# Side-chain swaps in a nanobody against adenylyl-sulfate kinase

The target is adenylyl-sulfate kinase from Bacteria candidate phyla.

Target sequence: MHKKTVIWITGLPGTGKTTLAKKVFSLIRLKVPAVFIDGDAVRKMTGNDLGYSVKDRIKNAYRISRLCKLLSDQGLVVVCATVSLFKEIHTWNRRNMPGLFEVFIDTPAHILHQRDRKKLYTKSKAGKITDLVGIHQSYDVPRDPHLIISNSQEKKNLLKRAQLIVESLRL

Starting nanobody, numbered sequentially along its chain: QVQLQESGGGLVQPGGSLRLSCAASGDTFSLAMVGWYRQSPGKQRELVATIERDGSIIHVYSVKGRFTISRENAKNAWYLQMNSLKPEDTGVYYCHAVTYSNRESWGQGTQVTVSS

This is the structural model for those sequences.
């Protein structure tokens, strides 16, 4: 019981991070007390008081990180799905959560375009949304994630990818 | 069942290169993920990289830009090209395969030693 574990699954919008994180959570909760957190849940929990500007996204990212620390410090394994692609957040997480396990879904932009989940990229081209991370807002790639997932065909082998992540944690 | 045979390990100087190969035999049509794990002295076995049938890759960050995994589905073989080797890459490297029915197979391991 020495590791205060936070599994931080991050990537651009449309990478399938929430779907993967939910599968990881479903496996972990069979073994140990665990909670699942995503950015939308945190926004709702804090009253939807933040927008999607860079300033607001950073503020929300700190809320997510601090909640993950609060819960993991009490012995819960935390599975978190979030964009939160900011260098200052990545640095804070490493400094403040020694049990951090960071997974970066590095899906090339052309793959995201082809999949166009939730019509994010189509709506962006049509001018219907103006705050999409990776098109309208810059982002930072995690410096030293523990795992990188590349060329992911999001829906294939979801269970096996989740099992591999859980195996890597050695819970 | 699936049997795995590794090759390509050895002794190399820091900055050098090695290429590991794994050949699979038996019921190989069902291999979903194939890859490589390593066990460094005094540590638990850890993932290095896996590659799915469609080319999707999962790897640890420490090998980014230095190691490349590839897969030849027609030959039931996969490879780990290891460049810019460092002493911390020293360990036993195991090839590994998982079927679509979650059956795992492991190779016997091949020693990689990076030492001046």
């Amino acid at each position: 019981m020495h590791k205060k574990t936070v599994i931080w699954i991050t990537g651009l919008p449309g990478t399938g991070k929430t779907t993967l994180a939910k599968k990881v959570f479903s496996l972990i909760r069979l073994k140990v007390p665990a909670v699942f957190i995503d950015g939308d849940a945190v926004r709702k929990m804090t009253g939807n008081d933040l927008g999607y500007s860079v300033k607001d996204r950073i503020k929300n990212a700190y809320r997510i990180s601090r909640l993950c620390k609060l819960l993991s410090d009490q012995g819960l394994v935390v599975v978190c799905a979030t964009v939160s692609l900011f260098k200052e957040i990545h640095t804070w997480n490493r400094r403040n959560m020694p049990g951090l396990f960071e997974v970066f879904i590095d899906t090339p932009a052309h793959i995201l375009h082809q999949r166009d989940r939730k019509k994010l990229y189509t709506k962006s081209k049509a001018g219907k949304i103006t705050d999409l991370v990776g098109i309208h807002q810059s982002y930072d790639v995690p410096r030293d994630p523990h795992l990188i997932i590349s060329n992911s065909q999001e829906k294939k082998n979801l269970l096996k990818r989740a099992q591999l992540i859980v195996e890597s944690l050695r819970l | 069942q699936v049997q795995l045979q590794e090759s390509g390990g050895g002794l190399v100087q820091p900055g050098g290169s090695l290429r590991l190969s794994c050949a699979a035999s038996g019921d190989t049509f069902s291999l979903a993920m194939v890859g490589w794990y390593r066990q460094s002295p005094g540590k638990q076995r850890e993932l290095v990289a896996t590659i799915e049938r469609d080319g999707s890759i999962i790897h640890v960050y420490s090998v980014k830009g230095r190691f490349t995994i590839s897969r030849e589905n027609a030959k039931n073989a996969w490879y780990l090209q290891m460049n810019s080797l460092k002493p911390e890459d020293t360990g036993v490297y195991y090839c590994h395969a998982v079927t679509y029915s979650n059956r795992e197979s492991w190779g016997q391991g091949t020693q990689v030693t990076v030492s001046s």

All structures and binding outcomes here are computed, not measured.

## Serine 56 to leucine, isoleucine 58 to phenylalanine

What happens when the binder's CDR2 takes two swaps, serine 56 to leucine and isoleucine 58 to phenylalanine?

Prediction: The candidate comes out far behind the starting design. Ser56 originally hydrogen-bonds to the backbone of target Asn151, while Ile58 rests against target Ile149, Arg161 and Leu164. The variant cannot be placed reliably. Added bulk may crowd this patch, but neither swap can be blamed alone.

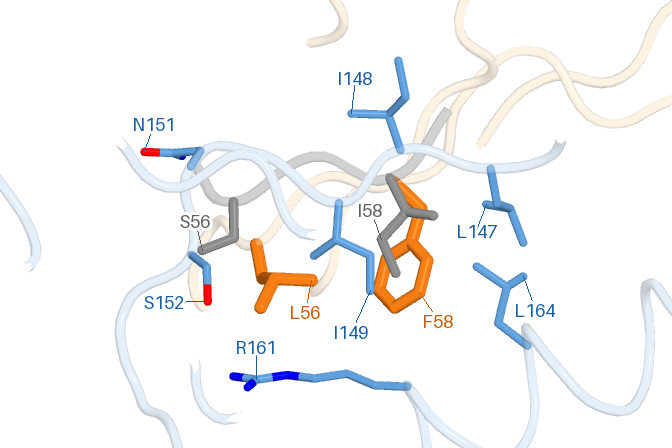
Serine 56 to leucine and isoleucine 58 to phenylalanine, with old side chains gray, new ones orange, and target residues including Ile149, Asn151 and Leu164 blue. In every panel, a dashed line is a polar contact in that particular model; the text counts only contacts that most of the models share.

## Threonine 99 to isoleucine

How does swapping threonine 99 to isoleucine in CDR3 fare?

Prediction: It comes out behind the starting design. Thr99 only grazes target Lys160, and Ile99 makes no lasting target contact. So small a change in contacts does not explain the loss.

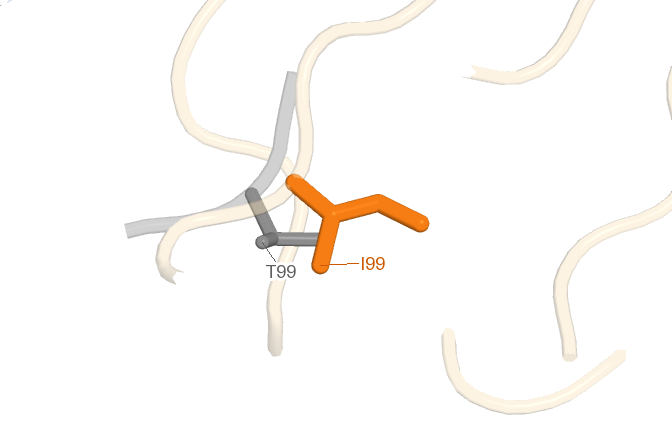
Threonine 99 to isoleucine, with no target residue near enough to draw.

## Valine 98 to proline

What follows from changing valine 98 to proline in CDR3?

Prediction: The starting design stays ahead. Val98 lies against target Lys160, whereas Pro98 has no steady partner on the target. Losing that packing probably matters, and proline may also constrain the backbone unfavorably.

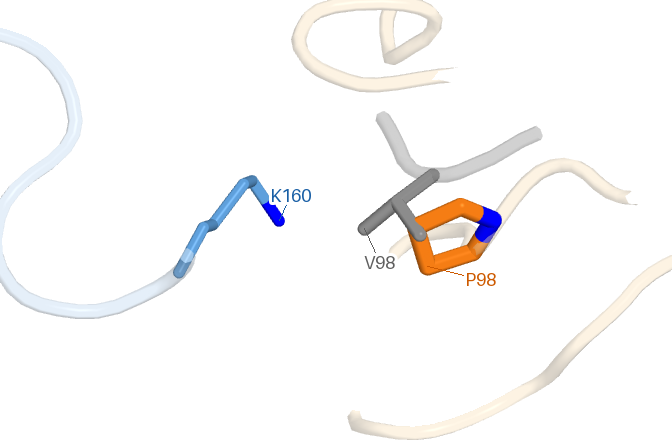
Valine 98 to proline, beside target Lys160.

## Methionine 33 to glutamine

Where does swapping methionine 33 to glutamine in CDR1 leave the design?

Prediction: This candidate lands behind the start. Met33 packs against target Lys160, but Gln33 merely brushes that residue and target Leu164. Methionine's flexible, nonpolar chain may suit the hydrocarbon stem of lysine better than a polar amide does.

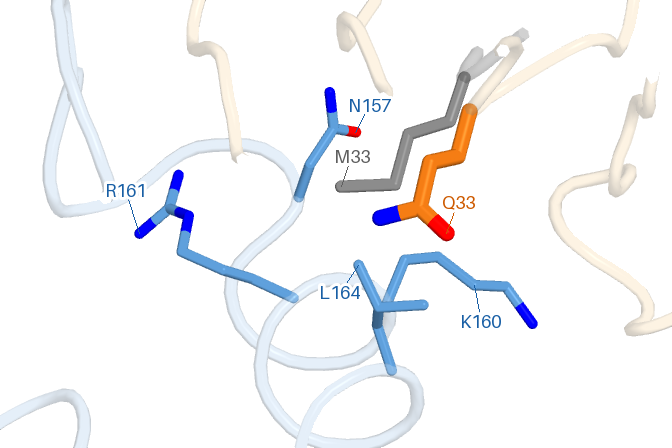
Methionine 33 to glutamine, near target Lys160 and Leu164.

## Serine 56 to asparagine, isoleucine 57 to methionine

What is the effect of pairing serine 56 to asparagine with isoleucine 57 to methionine in CDR2?

Prediction: The pair comes out about level with the start and is not kept. Binder position 56 shifts its hydrogen bond from the backbone of target Asn151 to that of Ser152, and now packs against target Ser152 and Arg161. Met57 retains Ile57's backbone bond to target Ser150, a contact that needs no particular side chain.

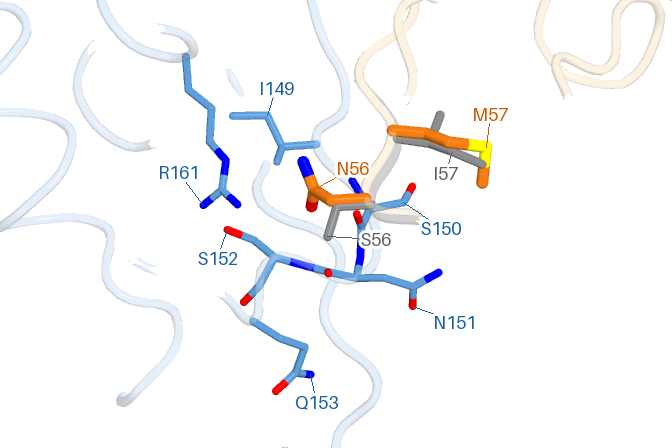
Serine 56 to asparagine and isoleucine 57 to methionine, with target Ser150, Asn151, Ser152 and Arg161.

## Tyrosine 100 to aspartate

How does the design respond to swapping tyrosine 100 to aspartate in CDR3?

Prediction: It comes out ahead and becomes the best design so far, so Asp100 is carried forward. Both residues hydrogen-bond to target Lys160 through their backbone, and elsewhere binder Ser56 gains a hydrogen bond to target Arg161. A negative charge near the lysine may help, although no salt bridge appears.

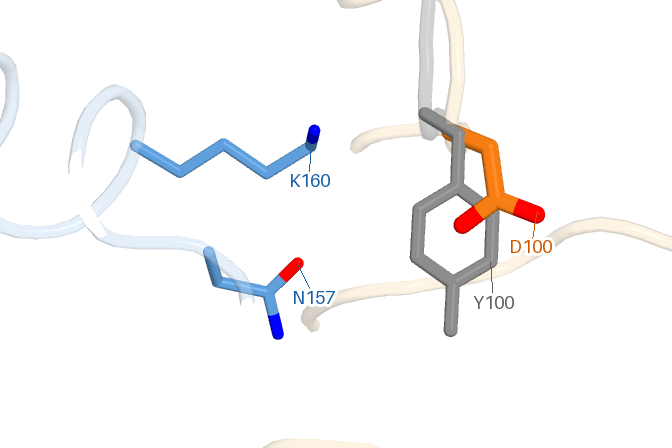
Tyrosine 100 to aspartate, near target Asn157 and Lys160.

## Alanine 32 to isoleucine

What does changing alanine 32 to isoleucine in CDR1 do?

Prediction: The swap puts the candidate behind the best design so far. Ala32 sits against target Lys160, while Ile32 meets target Asn157 instead. Binder Asp100 loses its bond to target Lys160, binder Ile58 loses contact with target Leu147, and binder Asp54 approaches the like-charged target Glu154. These scattered changes suggest that the larger side chain shifts how the nanobody sits.

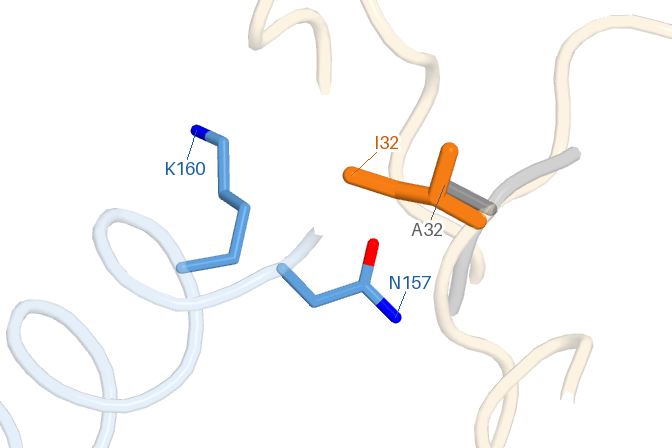
Alanine 32 to isoleucine, beside target Asn157 and Lys160.

## Threonine 50 to isoleucine, glutamate 52 to arginine

How do threonine 50 to isoleucine and glutamate 52 to arginine fare together in CDR2?

Prediction: They come out far behind, with no dependable bound arrangement. Before the swaps, Thr50 touches target Leu164, and Glu52 hydrogen-bonds to target Asn157 and forms a salt bridge with target Arg161. Reversing the charge plausibly turns attraction into repulsion, though Ile50 may contribute too.

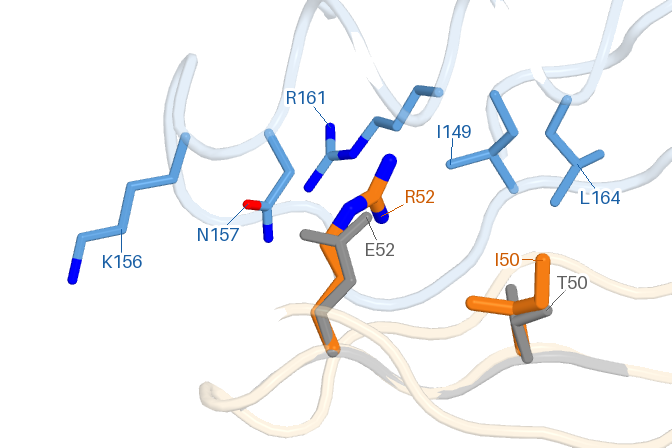
Threonine 50 to isoleucine and glutamate 52 to arginine, overlaid on the earlier design's pose near target Asn157, Arg161 and Leu164.

## Methionine 33 to aspartate

What comes of swapping methionine 33 to aspartate in CDR1?

Prediction: The candidate falls far behind the best design so far. Met33 lies against target Lys160, but the Asp33 variant has no trustworthy placement. An acid beside a lysine can look attractive, yet this result and the glutamine one suggest that the position needs nonpolar packing.

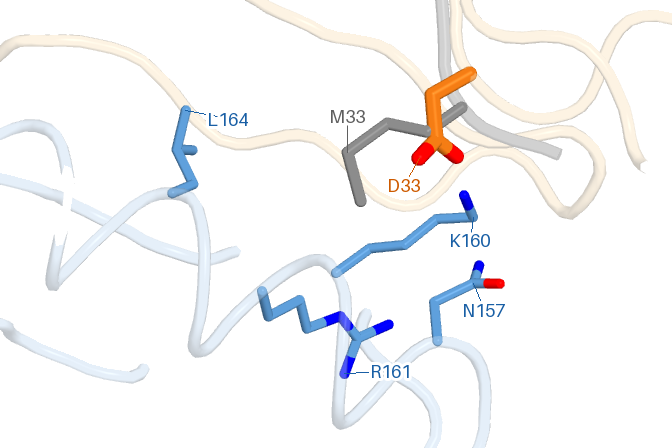
Methionine 33 to aspartate, with target Lys160, Arg161 and Leu164.

## Threonine 99 to valine, aspartate 100 to glutamate

Where do threonine 99 to valine and aspartate 100 to glutamate, both in CDR3, leave the candidate?

Prediction: It finishes behind. Val99, like Thr99, only skims target Lys160, and Glu100 trades the backbone bond to that lysine for a glancing touch. Binder Asp54 and Ser56 also lose contacts with target Gln153. Either swap could be responsible, although both candidates that remove the hydroxyl of Thr99 lose ground.

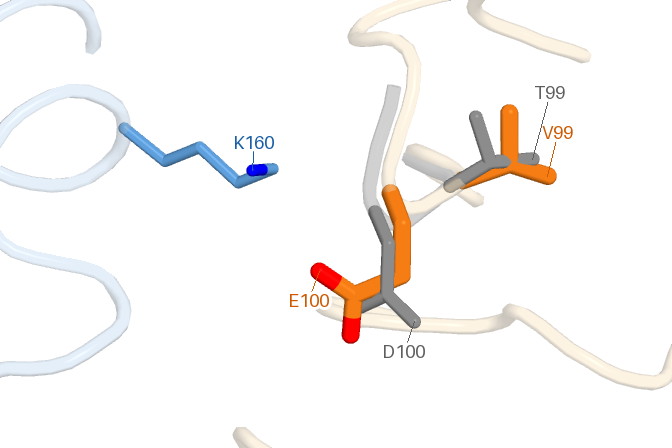
Threonine 99 to valine and aspartate 100 to glutamate, beside target Lys160.

## Threonine 50 to arginine

What happens on changing threonine 50 to arginine in CDR2?

Prediction: This swap comes out far behind. Arg50 still packs against target Leu164, while binder Met33 gains contact with target Asn157 and binder Ser56 loses its bond to the backbone of target Gln153. The contacts hardly explain so large a drop. A long, charged side chain may be costly to fit beside leucine.

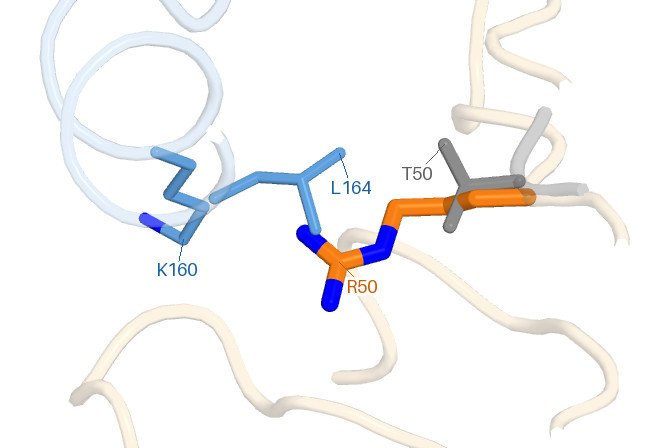
Threonine 50 to arginine, near target Lys160 and Leu164.

## Aspartate 54 to histidine, glutamate 104 to isoleucine

How does a candidate with aspartate 54 to histidine in CDR2 and glutamate 104 to isoleucine in CDR3 compare?

Prediction: It roughly ties with the best design so far, and neither swap is kept. Asp54 touches target Gln153, whereas His54 packs against and hydrogen-bonds to target Glu154. Binder Ser56 loses its bond to the backbone of target Gln153, perhaps offsetting that gain. Neither residue at binder position 104 steadily contacts the target.

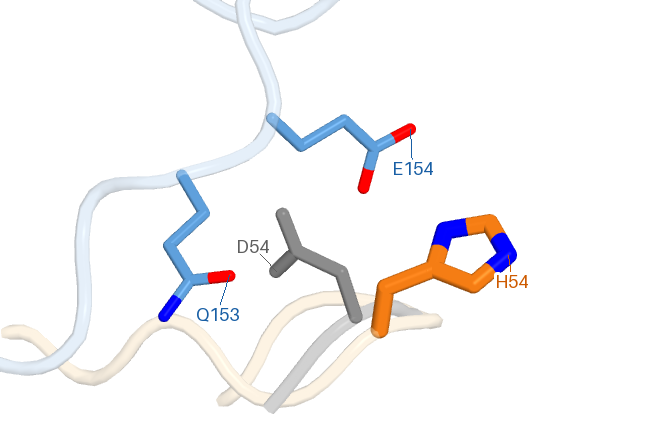
Aspartate 54 to histidine, with target Gln153 and Glu154.

## Histidine 59 to isoleucine, glutamate 104 to glutamine

What results from histidine 59 to isoleucine in CDR2 together with glutamate 104 to glutamine in CDR3?

Prediction: The pair comes out ahead, and both swaps join Asp100 in the best design so far. Ile59 keeps the backbone bond to target Ile148 but lacks His59's packing against it. Binder position 104 has no steady target contact before or after. The contacts do not account for the gain, and neither swap can take sole credit.

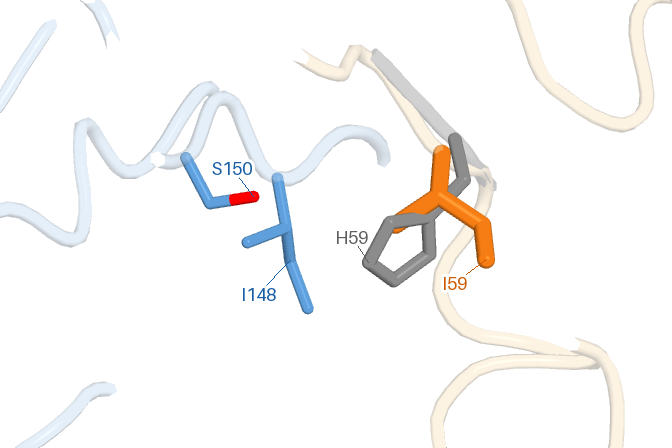
Histidine 59 to isoleucine, beside target Ile148 and Ser150.

## Aspartate 54 to asparagine, glycine 55 to serine

What do aspartate 54 to asparagine and glycine 55 to serine do in CDR2?

Prediction: The candidate comes out about even, so the best design so far stands. Asn54 turns a faint touch on target Gln153 into packing and a hydrogen bond. Ser55, however, only grazes target Asn151, to which the backbone of Gly55 hydrogen-bonds. The gain and loss may cancel.

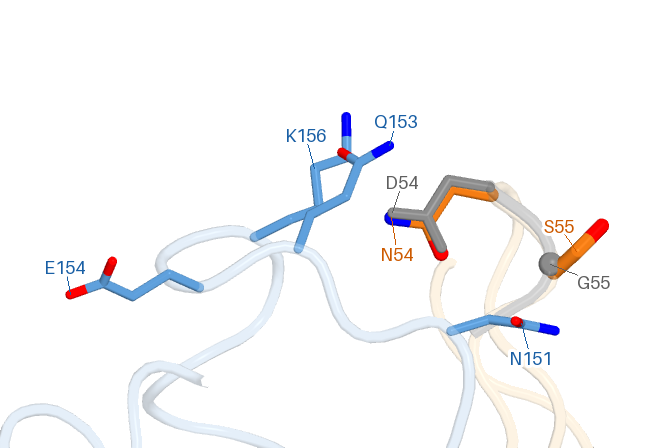
Aspartate 54 to asparagine and glycine 55 to serine, near target Asn151 and Gln153.

## Methionine 33 to arginine, asparagine 102 to tryptophan

How does the design take methionine 33 to arginine in CDR1 with asparagine 102 to tryptophan in CDR3?

Prediction: It drops far behind, and no reliable complex emerges. Beforehand, Met33 packs against target Lys160 and Arg161, and Asn102 touches and hydrogen-bonds to the same lysine. Arginine may be repelled by these positive residues, and tryptophan may disrupt the hydrogen bond, but the effects cannot be separated.

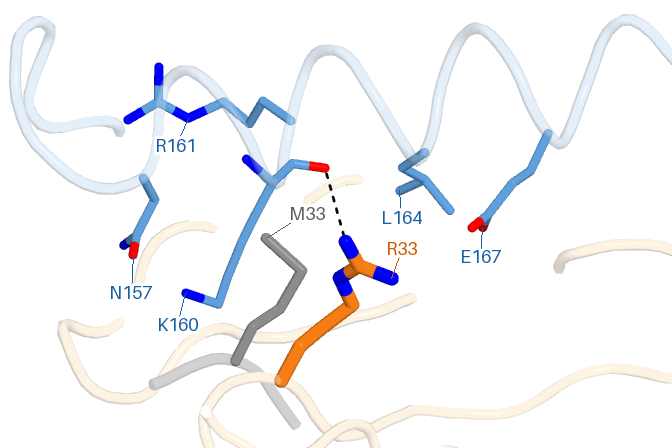
Methionine 33 to arginine, with target Lys160, Arg161 and Leu164.

## Isoleucine 58 to asparagine

What is the outcome of swapping isoleucine 58 to asparagine in CDR2?

Prediction: Asparagine comes out ahead and is carried forward. Ile58 contacts target Leu147, Ile149, Arg161 and Leu164, of which Asn58 keeps Ile149 and Leu164. Binder Met33 now reaches target Leu164, and binder Tyr37 gains packing and a hydrogen bond with target Glu167. Meanwhile, binder Ser56 loses its bond to target Asn151, and binder Tyr61 its packing against target Arg143. The nanobody may settle more favorably against the target's helix, outweighing those losses.

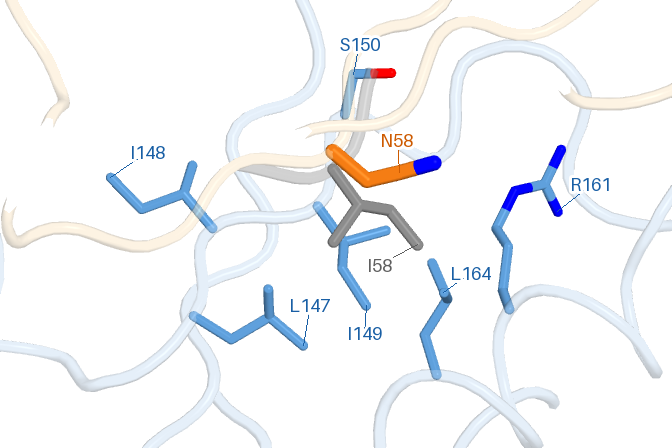
Isoleucine 58 to asparagine, among target Leu147, Ile149, Arg161 and Leu164.

## Glutamate 52 to aspartate, isoleucine 59 to tyrosine

Where do glutamate 52 to aspartate and isoleucine 59 to tyrosine, both in CDR2, place the candidate?

Prediction: It comes out far behind, without a credible bound position. In the best design so far, Glu52 bonds to target Asn157 and Arg161, and Ile59 pairs with the backbone of target Ile148. Aspartate keeps the charge but may be too short for the salt bridge. The bulky tyrosine could also be at fault.

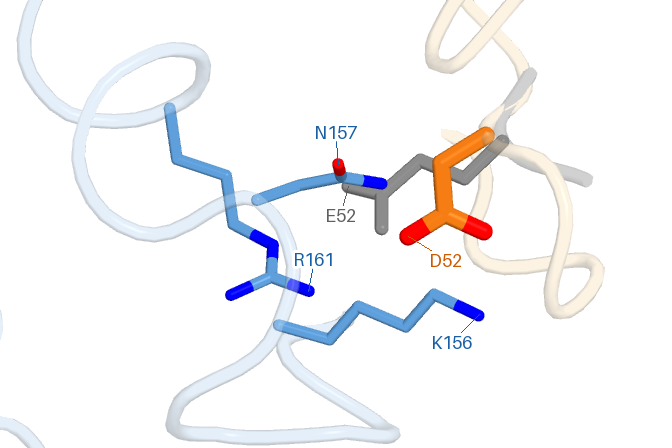
Glutamate 52 to aspartate, overlaid on the earlier design's pose near target Lys156, Asn157 and Arg161.

## The final design

The overall best design carries isoleucine 58 to asparagine, histidine 59 to isoleucine, tyrosine 100 to aspartate and glutamate 104 to glutamine. It comes out far ahead of the start in the prediction, with a confidently modelled interface.

Final sequence: QVQLQESGGGLVQPGGSLRLSCAASGDTFSLAMVGWYRQSPGKQRELVATIERDGSINIVYSVKGRFTISRENAKNAWYLQMNSLKPEDTGVYYCHAVTDSNRQSWGQGTQVTVSS

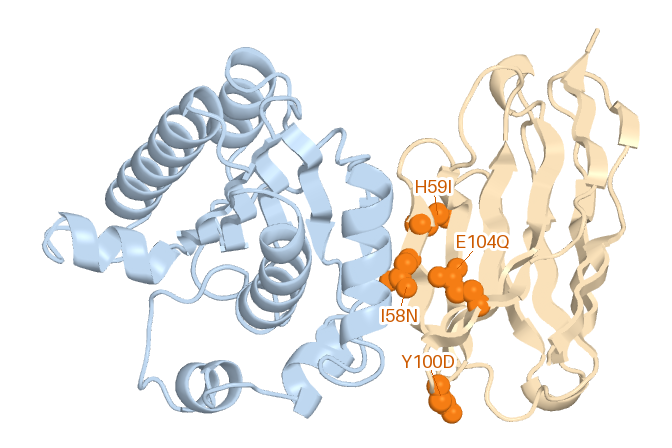
The whole final complex, with the target pale blue, the binder pale orange and side chains that differ from the start as orange spheres.

## What this target wants from a binder

The predictions favor a binder that surrounds Lys160 and Leu164 on the target's helix. Small Ala32, nonpolar Met33 and Val98 of the binder pack against the lysine, while binder Asn102 and the backbones of Thr99 and Asp100 hydrogen-bond to it. Binder Met33, Leu47, compact Thr50 and Asn58 cover the leucine. Aspartate is favored over tyrosine at position 100, and asparagine over isoleucine at 58.

Around this patch, the favored design keeps a long acidic side chain, Glu52, facing target Asn157 and Arg161. Its framework residues Tyr37 and Gln44 hydrogen-bond to target Glu167 and Arg170. Binder positions 57, 59 and 61 pair backbone to backbone with target Ser150, Ile148 and His146. Binder positions 54, 55, 57 and 104 appear more tolerant, though they change only in paired swaps.

The predictions disfavor isoleucine at binder positions 32 and 99, polar or charged replacements for Met33, arginine at 50 and proline at 98. Paired swaps also caution, less conclusively, against reversing the charge of Glu52, shortening it, or putting bulky nonpolar residues at 56 and 58 together.